The target was the DUF4351 domain-containing protein from Moorella thermoacetica; the sequence shown may be only one domain of it. The binder was a 70-residue minibinder.

Target sequence: MDREKRQKGGKEFLRRCAEDIINSDLDLETKKTVLLRAEIFAGLVFDKKAIDLVFREVEQMLSIEESAGYQRIFEKGMEKGMEKGIEKGQQESLLDVTIRLLSKKFRKIPREYLARIKEQDVYVLQQIIDSIFDINDLKELEDYLQ
Starting binder sequence: SLLDAGVKIFTEGMSEKEKKRIKKDAKELLYYYKNGKEGEAEKLVKKVAKKDKEAALIITNIAQIVAAAQ

The two are predicted to dock like this:
Amino acid sequence: MDREKRQKGGKEFLRRCAEDIINSDLDLETKKTVLLRAEIFAGLVFDKKAIDLVFREVEQMLSIEESAGYQRIFEKGMEKGMEKGIEKGQQESLLDVTIRLLSKKFRKIPREYLARIKEQDVYVLQQIIDSIFDINDLKELEDYLQ
Amino acid sequence: SLLDAGVKIFTEGMSEKEKKRIKKDAKELLYYYKNGKEGEAEKLVKKVAKKDKEAALIITNIAQIVAAAQ
């Protein structure tokens, strides 16, 4: 009776201990080491069945975290690097051309328009470039800028 | 003692200085848990964690498991 109550309360206690390890901001290798040592030490105090149940669950969570976490970081880094690199390079090139053309045509671009032009995406910048000979007044930029 | 066994298991491969620090902190933390001093326990864990987060986990696991055994 008292043993079963202690083992049930101990199971919850062990689960909390193991979850604290998993949820820590330590590196994965350190988490594995601390978790293994917690299992060994808990084995001196609690029944093998309670230990196996709690730490098997936690090992599965940690293995899933390792696999999924590594994969998410790799995929996210690849996705953002590719998207930002291509889009940023195109935007910067078109921005340079747009500013050069407008500066040649109108001599001076008001600071307010320059700031707004710098924020425009590839599509808007391309439309300004394509329409440069049709733009005869800087106020006409209002038709293009977002 | 059970606490000594926990310290030995968790500090395998650490320096003697680190082992002594962990043992001291684990004993103090166990005292707080056994006497219902949760505020003092939380302060100690936070203090240790500022310096070494792994050490904070170690002393917490040792003290909690020893307290649960009693």

The starting design lay against a mostly helical face of the target, using its first and fourth helices. In helix 1, the binder's L2 rested on target F41 and V45, while I9 and F10 both covered R37 and F41, I9 reaching I40 as well and F10 reaching A38. The backbones of I9 and F10 each hydrogen-bonded to R37. In helix 4, K53 formed a salt bridge with target D25, E54 lay over L26, T30 and V34, and L57 contacted D20, I21 and L26. Farther along, N61 and Q64 each met C17, I65 sat among L14, F41, A42 and V45, V66 touched F41, A68 touched F13, and A69 touched V45. All structures and binding effects described here were computed, not measured, and may be mistaken.

The first candidate carried Q64R + A68P, both in helix 4 of the binder. In the template, here the starting design, Q64 touched target C17 and A68 touched F13. Placed in the template, the pair was predicted to shift binding favorably, by a clear margin, and both changes were carried forward. R64 kept C17, added R16 and formed a salt bridge with D20, although its charge also sat near the like charge of R16. P68 held F13 and added F46. The new charge pairing with D20 probably helped, but the two changes were not separated.

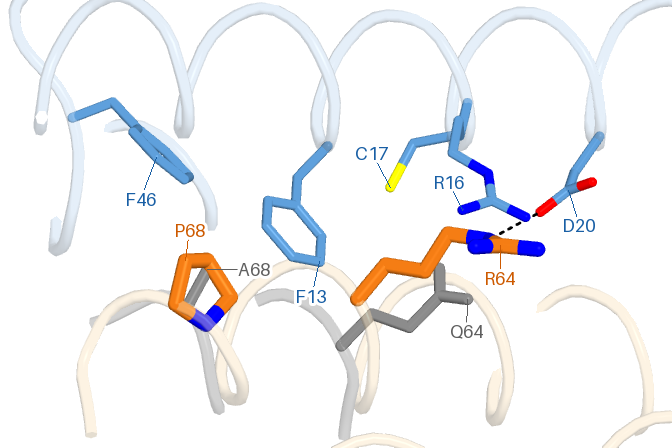
Close-up of Q64R + A68P, with the old side chains in gray, the new ones in orange and target residues F13, R16, C17, D20 and F46 in blue. Here and below, any dashes link polar atoms that lie close in one sampled model; the text follows the consensus of the predictions, so the two can differ.

The next candidate combined L2I + I9M in helix 1. The template's L2 lay on target F41 and V45; I9 covered R37, I40 and F41 and hydrogen-bonded to R37 through its backbone. With L2I + I9M, binding was predicted to come out far weaker than for the template, which was kept. The model gave no trustworthy placement of the altered binder, so no new contacts could be read. All the side chains involved are apolar, so a loss of greasy character is an unlikely cause; a poorer fit of shape is a more plausible one, at either position or both.

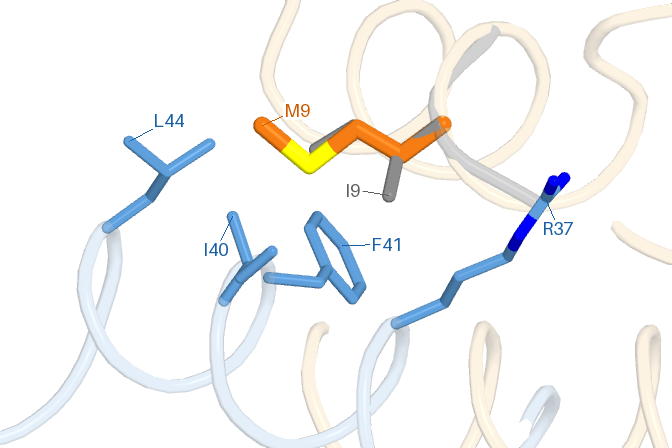
Close-up of I9M beside target residues R37, I40, F41 and L44.

E12D + R64I followed. E12, in the loop after helix 1, only grazed target R37. R64 touched R16 and C17 and held its salt bridge with D20. Taken on its own, this variant was predicted to bind the target much less tightly than the template, and neither change was kept. Again the modelled complex was too uncertain to supply contacts. Isoleucine has no charge to pair with D20, which may have contributed, but the shortened acid at position 12 changed at the same time.

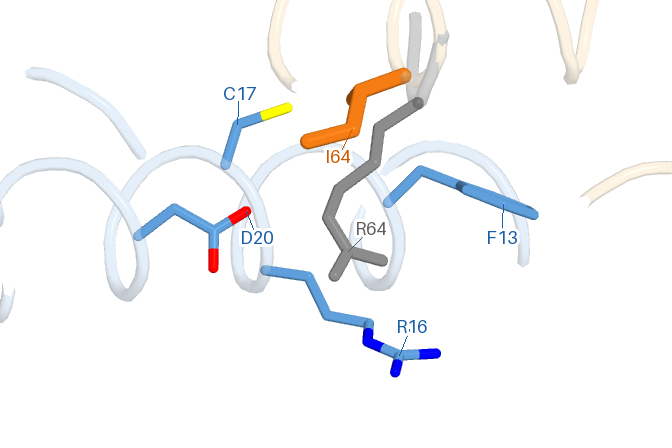
R64I laid onto the template's pose, with target residues F13, R16, C17 and D20.

R64D + I65F altered two neighbors in helix 4. R64 had the contacts just described, and I65 sat against target C17, F41, A42 and V45. The predicted consequence for binding was a severe impairment, and the template stayed as it was. No dependable pose emerged. Aspartate reverses the charge at position 64 and would be expected to repel D20 rather than pair with it. The larger, aromatic phenylalanine at 65 may also have mattered, and the result cannot be divided between them.

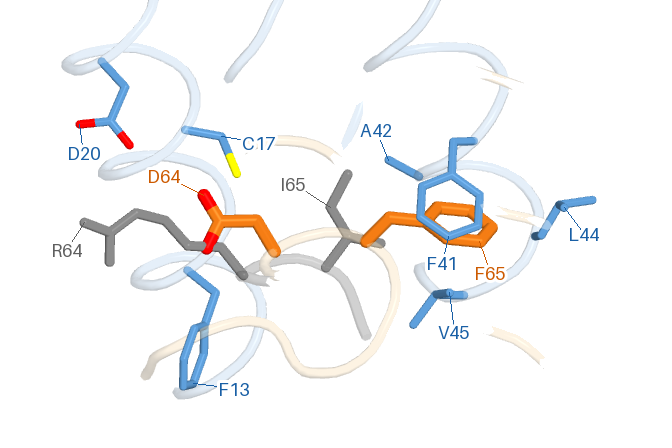
R64D + I65F laid onto the template's pose, with target residues F13, C17, D20, F41, A42, L44 and V45.

L2Y + L57V changed one residue in each of the two contacting helices. L2 rested on target F41 and V45, and L57 on D20, I21, L26 and V34. When the pair was evaluated for its effect on binding, the predicted call was unfavorable, though not drastically so, and the template was retained. Y2 kept V45 but lost F41; V57 kept I21 and L26 but lost D20 and V34. I9 lost its backbone hydrogen bond to R37, and K53 lost its contact with L26. F10, N61 and I65 gained touches on V34, I21 and L14, respectively. Valine's smaller side chain probably accounts for the reduced reach at 57, but its share of the penalty is unknown.

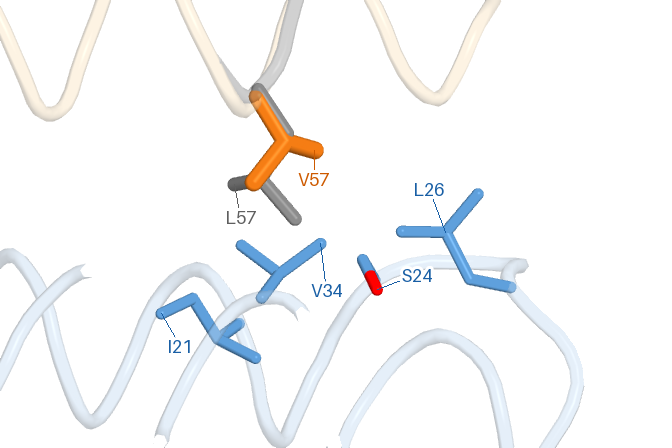
Close-up of L57V beside target residues I21, S24, L26 and V34, with the old binder laid onto the new pose.

K34M + N61L came next. K34, in helix 2, had no steady contact with the target, whereas N61, in helix 4, touched C17. Swapping in both was predicted to make the binder clearly stronger than the template, and both changes were carried forward. M34 still made no steady contact. L61 held C17 and added I21, while L2 gained L44 and I65 gained F46; K53 lost L26. Replacing a polar side chain with an apolar one beside C17 and I21 is a likely source of the gain, although K34M was never tested apart from it.

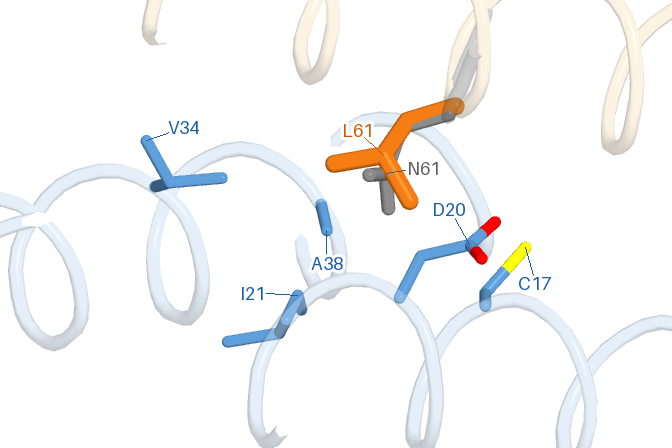
Close-up of N61L beside target residues C17, D20, I21, V34 and A38.

T60S + P68A returned position 68 to its original alanine. In the template, T60 just brushed target D20, and P68 lay on F13 and F46. Placed in the template, the two changes were predicted to shift binding favorably, again by a clear margin, and both were kept. S60 made no steady contact, and A68 kept F13 but not F46. R64 moved off R16 and onto F13 while keeping its salt bridge with D20; I65 also gained F13, and L57 lost L26. Relief of the like charges of R64 and R16 may have helped, but the contacts do not settle which change mattered.

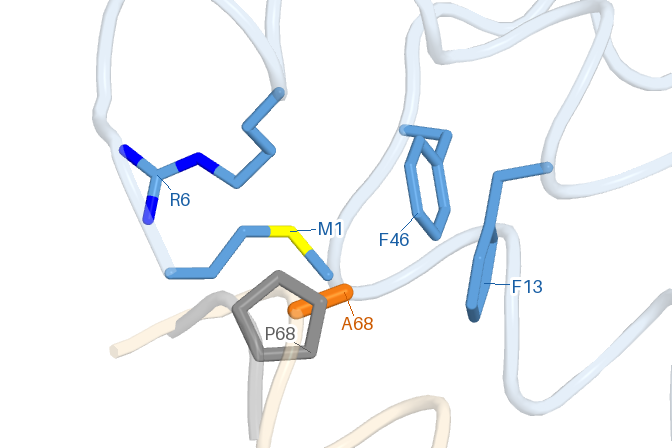
Close-up of P68A beside target residues M1, R6, F13 and F46, with the old binder laid onto the new pose.

F10S + A67V addressed helix 1 and helix 4. F10 covered target R37, A38 and F41 and hydrogen-bonded to R37 through its backbone; A67 had no steady contact. With F10S + A67V, binding was predicted to come out far weaker than for the template, which was left unchanged. S10 only skimmed R37, the backbone hydrogen bonds of both I9 and F10 to R37 disappeared, and V67 still touched nothing steadily. Serine is small and polar, so it probably could not replace the broad apolar surface of phenylalanine.

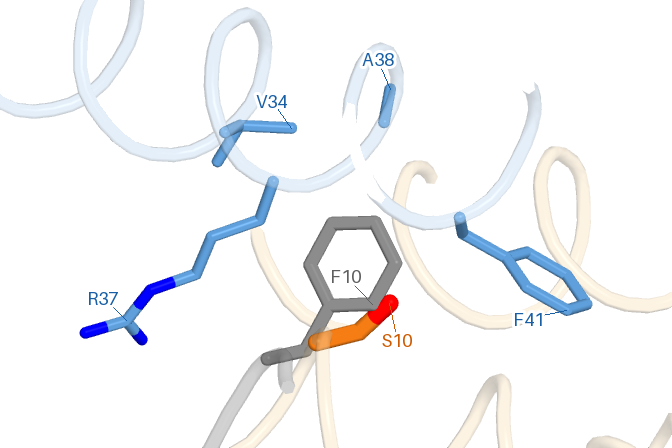
Close-up of F10S beside target residues V34, R37, A38 and F41.

A5Q + K37M involved one residue at the edge of the contact and one outside it. A5, in helix 1, made slight contact with target F41 and L44, and K37, in a loop, had no steady contact. Taken on its own, this variant was predicted to bind about as tightly as the template, so the template was not replaced. Q5 settled on L44, and M37 remained clear of the target. The limited role of both original residues fits the small effect.

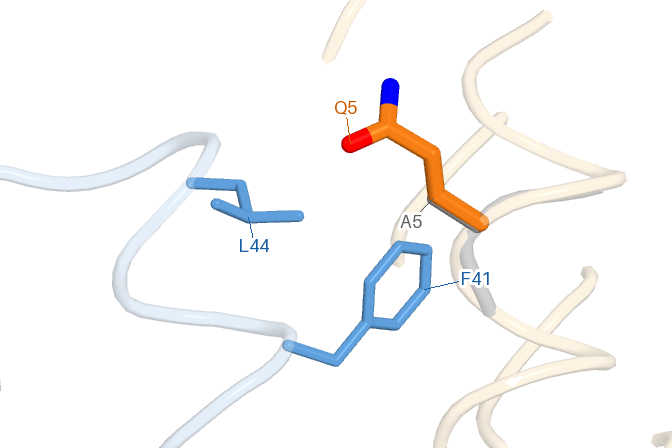
Close-up of A5Q beside target residues F41 and L44, with the old binder laid onto the new pose.

F10H + E54Q revisited position 10. F10 still covered target R37, A38 and F41, with its backbone bonded to R37, and E54 in helix 4 lay over L26 and T30. The predicted consequence for binding was a severe impairment, and neither change was carried forward. H10 kept the backbone hydrogen bond and the contacts with R37 and A38 but lost F41. Q54 kept both of its contacts. Histidine is more polar than phenylalanine and probably suited the surface near F41 less well, though E54Q cannot be cleared of blame.

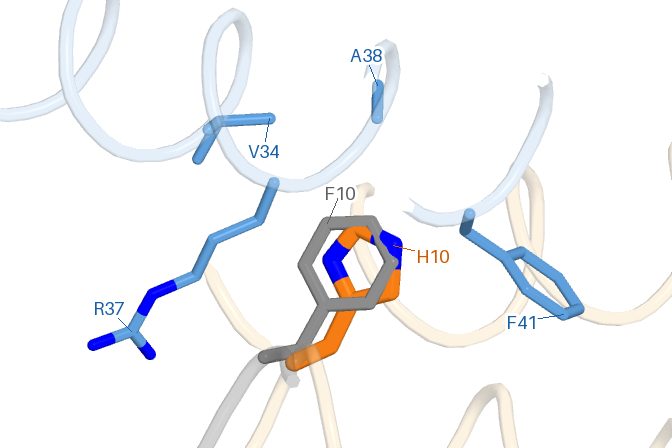
Close-up of F10H beside target residues V34, R37, A38 and F41.

M34K + R64L restored the original lysine at 34 and removed the charge at 64. M34 had no steady contact, while R64 touched target F13 and paired with D20. When this pair was evaluated, the predicted call was neutral, and the template stayed in place. L64 lost the salt bridge but touched F13, R16 and C17. Elsewhere, E38 formed a salt bridge with R16, S60 hydrogen-bonded to D20, and L57 regained L26, while I65 lost F13 and V45. The apolar contacts and new polar partners may have offset the lost charge pair.

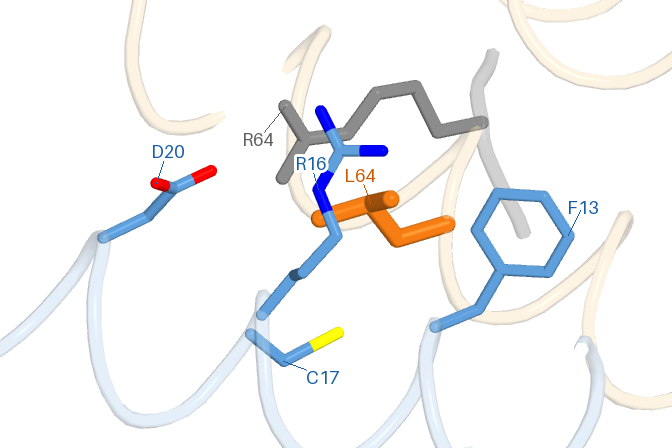
Close-up of R64L beside target residues F13, R16, C17 and D20.

E54D + R64W changed two helix 4 residues. E54 lay on target L26 and T30; R64 touched F13 and held its salt bridge with D20. Swapping in both was predicted to leave the binder far weaker than the template, which was kept. The model offered no reliable pose from which to read contacts. Tryptophan is bulky and uncharged, so it could neither pair with D20 nor occupy the same space as arginine, but the shorter acid at 54 may have contributed.

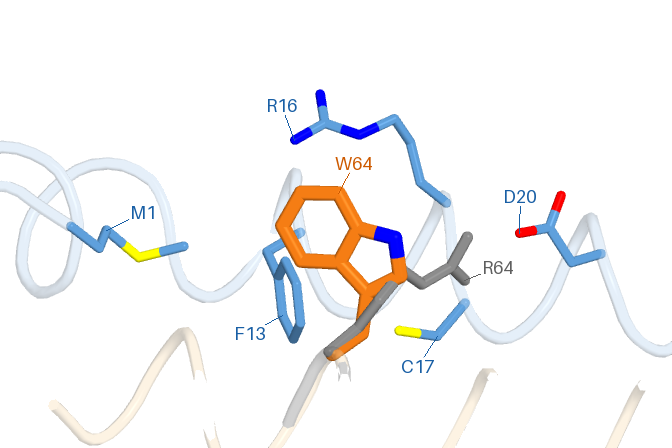
R64W laid onto the template's pose, with target residues M1, F13, R16, C17 and D20.

L57M + A69Q also fell in helix 4. L57 touched target D20, I21 and V34, and A69 touched V45. Placed in the template, the pair was predicted to leave binding about where it was, and the template was not updated. M57 kept I21 and exchanged D20 and V34 for L26, while Q69 still met V45. I65 lost V45, and R64 again sat near the like charge of R16. Methionine is also apolar and of similar size to leucine, which may explain why the exchange was tolerated.

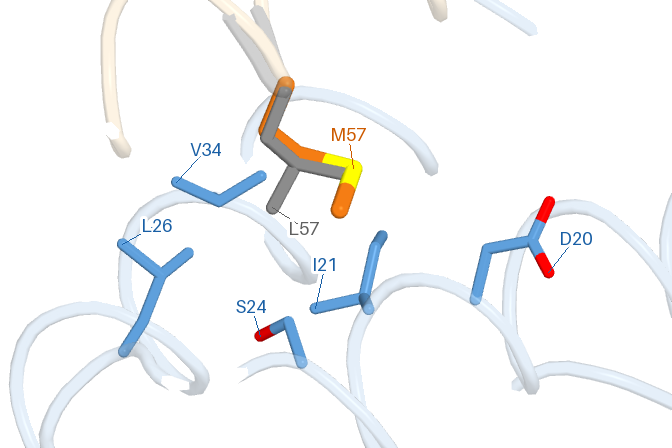
Close-up of L57M beside target residues D20, I21, S24, L26 and V34.

L2A + E54Q paired a helix 1 change with one already seen in helix 4. L2 rested on target F41 and V45, and E54 on L26 and T30. With L2A + E54Q, binding was predicted to come out far weaker than for the template, and neither change was retained. A2 barely reached F41 and lost V45, whereas Q54 kept its contacts and A68 gained F46. Alanine's small side chain probably left much of the leucine's contact unfilled, although E54Q again came along with it.

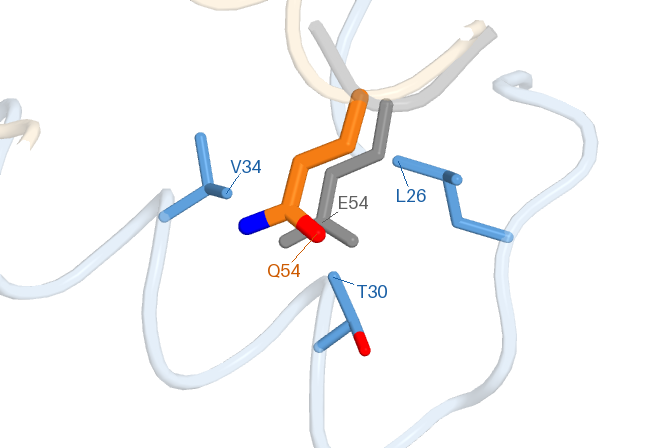
Close-up of E54Q beside target residues L26, T30 and V34.

F10Y + A68L enlarged a side chain in each contacting helix. F10 covered target R37, A38 and F41 and used its backbone to bond R37; A68 touched F13. Taken on its own, this variant was predicted to bind much less tightly than the template, which was kept. Y10 preserved every one of those contacts and added a side-chain hydrogen bond to the backbone of A38. L68 touched G10, F13 and F46. However, R64 lost its salt bridge with D20, and V66 lost F41. The added bulk at 68 may have disturbed its neighbors, but the contacts do not fully explain so large a drop.

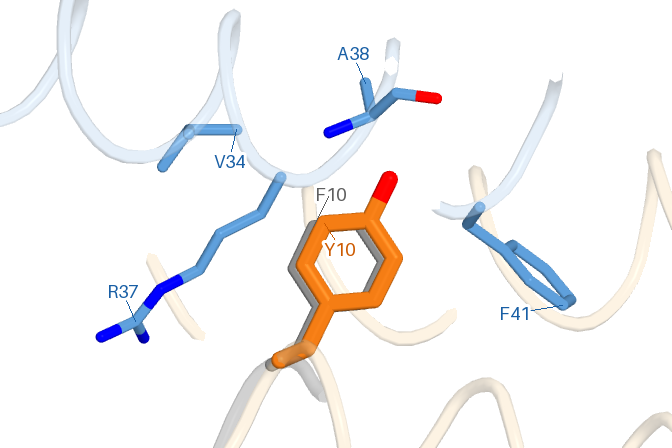
Close-up of F10Y beside target residues V34, R37, A38 and F41.

G6L + Q70F placed larger apolar groups near the two ends of the binder. G6, in helix 1, only grazed target F41, and Q70, in the loop at the end of the chain, had no steady contact. The predicted consequence for binding was a severe impairment, and the template remained unchanged. No pose was secure enough to show new contacts. Leucine is much larger than glycine and may have crowded the surface near F41, but the role of F70 remained unresolved.

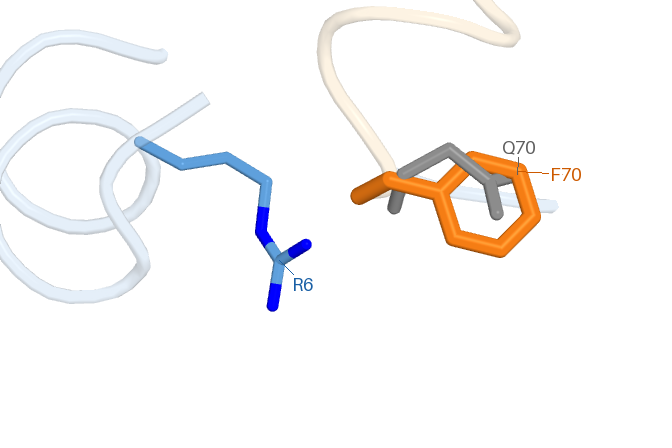
Q70F laid onto the template's pose, with target residue R6.

The best design overall was therefore the template established by T60S + P68A. Relative to the start it carried K34M, T60S, N61L and Q64R, with alanine again at 68, and it was predicted to bind far better than the starting design.

Best binder sequence: SLLDAGVKIFTEGMSEKEKKRIKKDAKELLYYYMNGKEGEAEKLVKKVAKKDKEAALIISLIARIVAAAQ

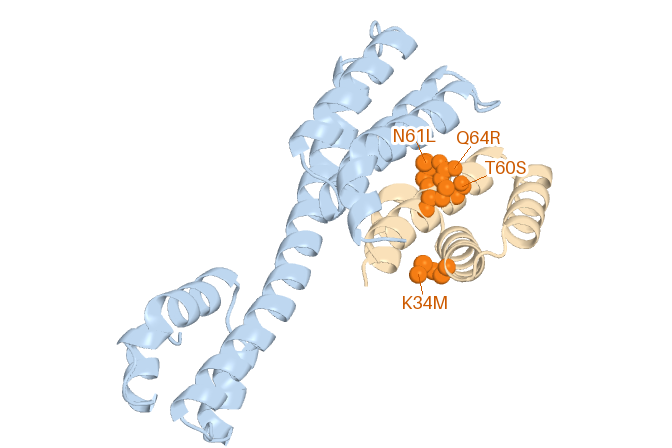
The whole complex, with the target in pale blue, the binder in pale orange and the side chains that differ from the start as orange spheres.

For this target, the predictions favored an apolar helix 1 edge formed by L2, I9 and F10 against R37, I40, F41 and V45. Isoleucine, tyrosine and alanine at 2 all appeared in weaker candidates, as did methionine at 9, though always with a second change. Phenylalanine was the favored residue at 10: serine, histidine and tyrosine each accompanied a large predicted loss, even when tyrosine kept the original contacts.

In helix 4, the predictions favored a medium-sized apolar side chain at 57, where leucine and methionine performed alike and valine came with a loss, and leucine at 61, beside C17 and I21. Arginine at 64 could pair with D20. Leucine there was tolerated in company with M34K, while isoleucine, aspartate and tryptophan all appeared in much weaker candidates. Isoleucine remained the choice at 65, and a small residue at 68. Glutamate was best left at 54, though its replacements were never tested alone.

The main things to avoid were polar substitutions at 10, a shrunken side chain at 2, a negative charge at 64 facing D20, and added bulk at 6 or 68. Positions 5 and 69 appeared more forgiving, since glutamine at either one was part of a roughly neutral pair.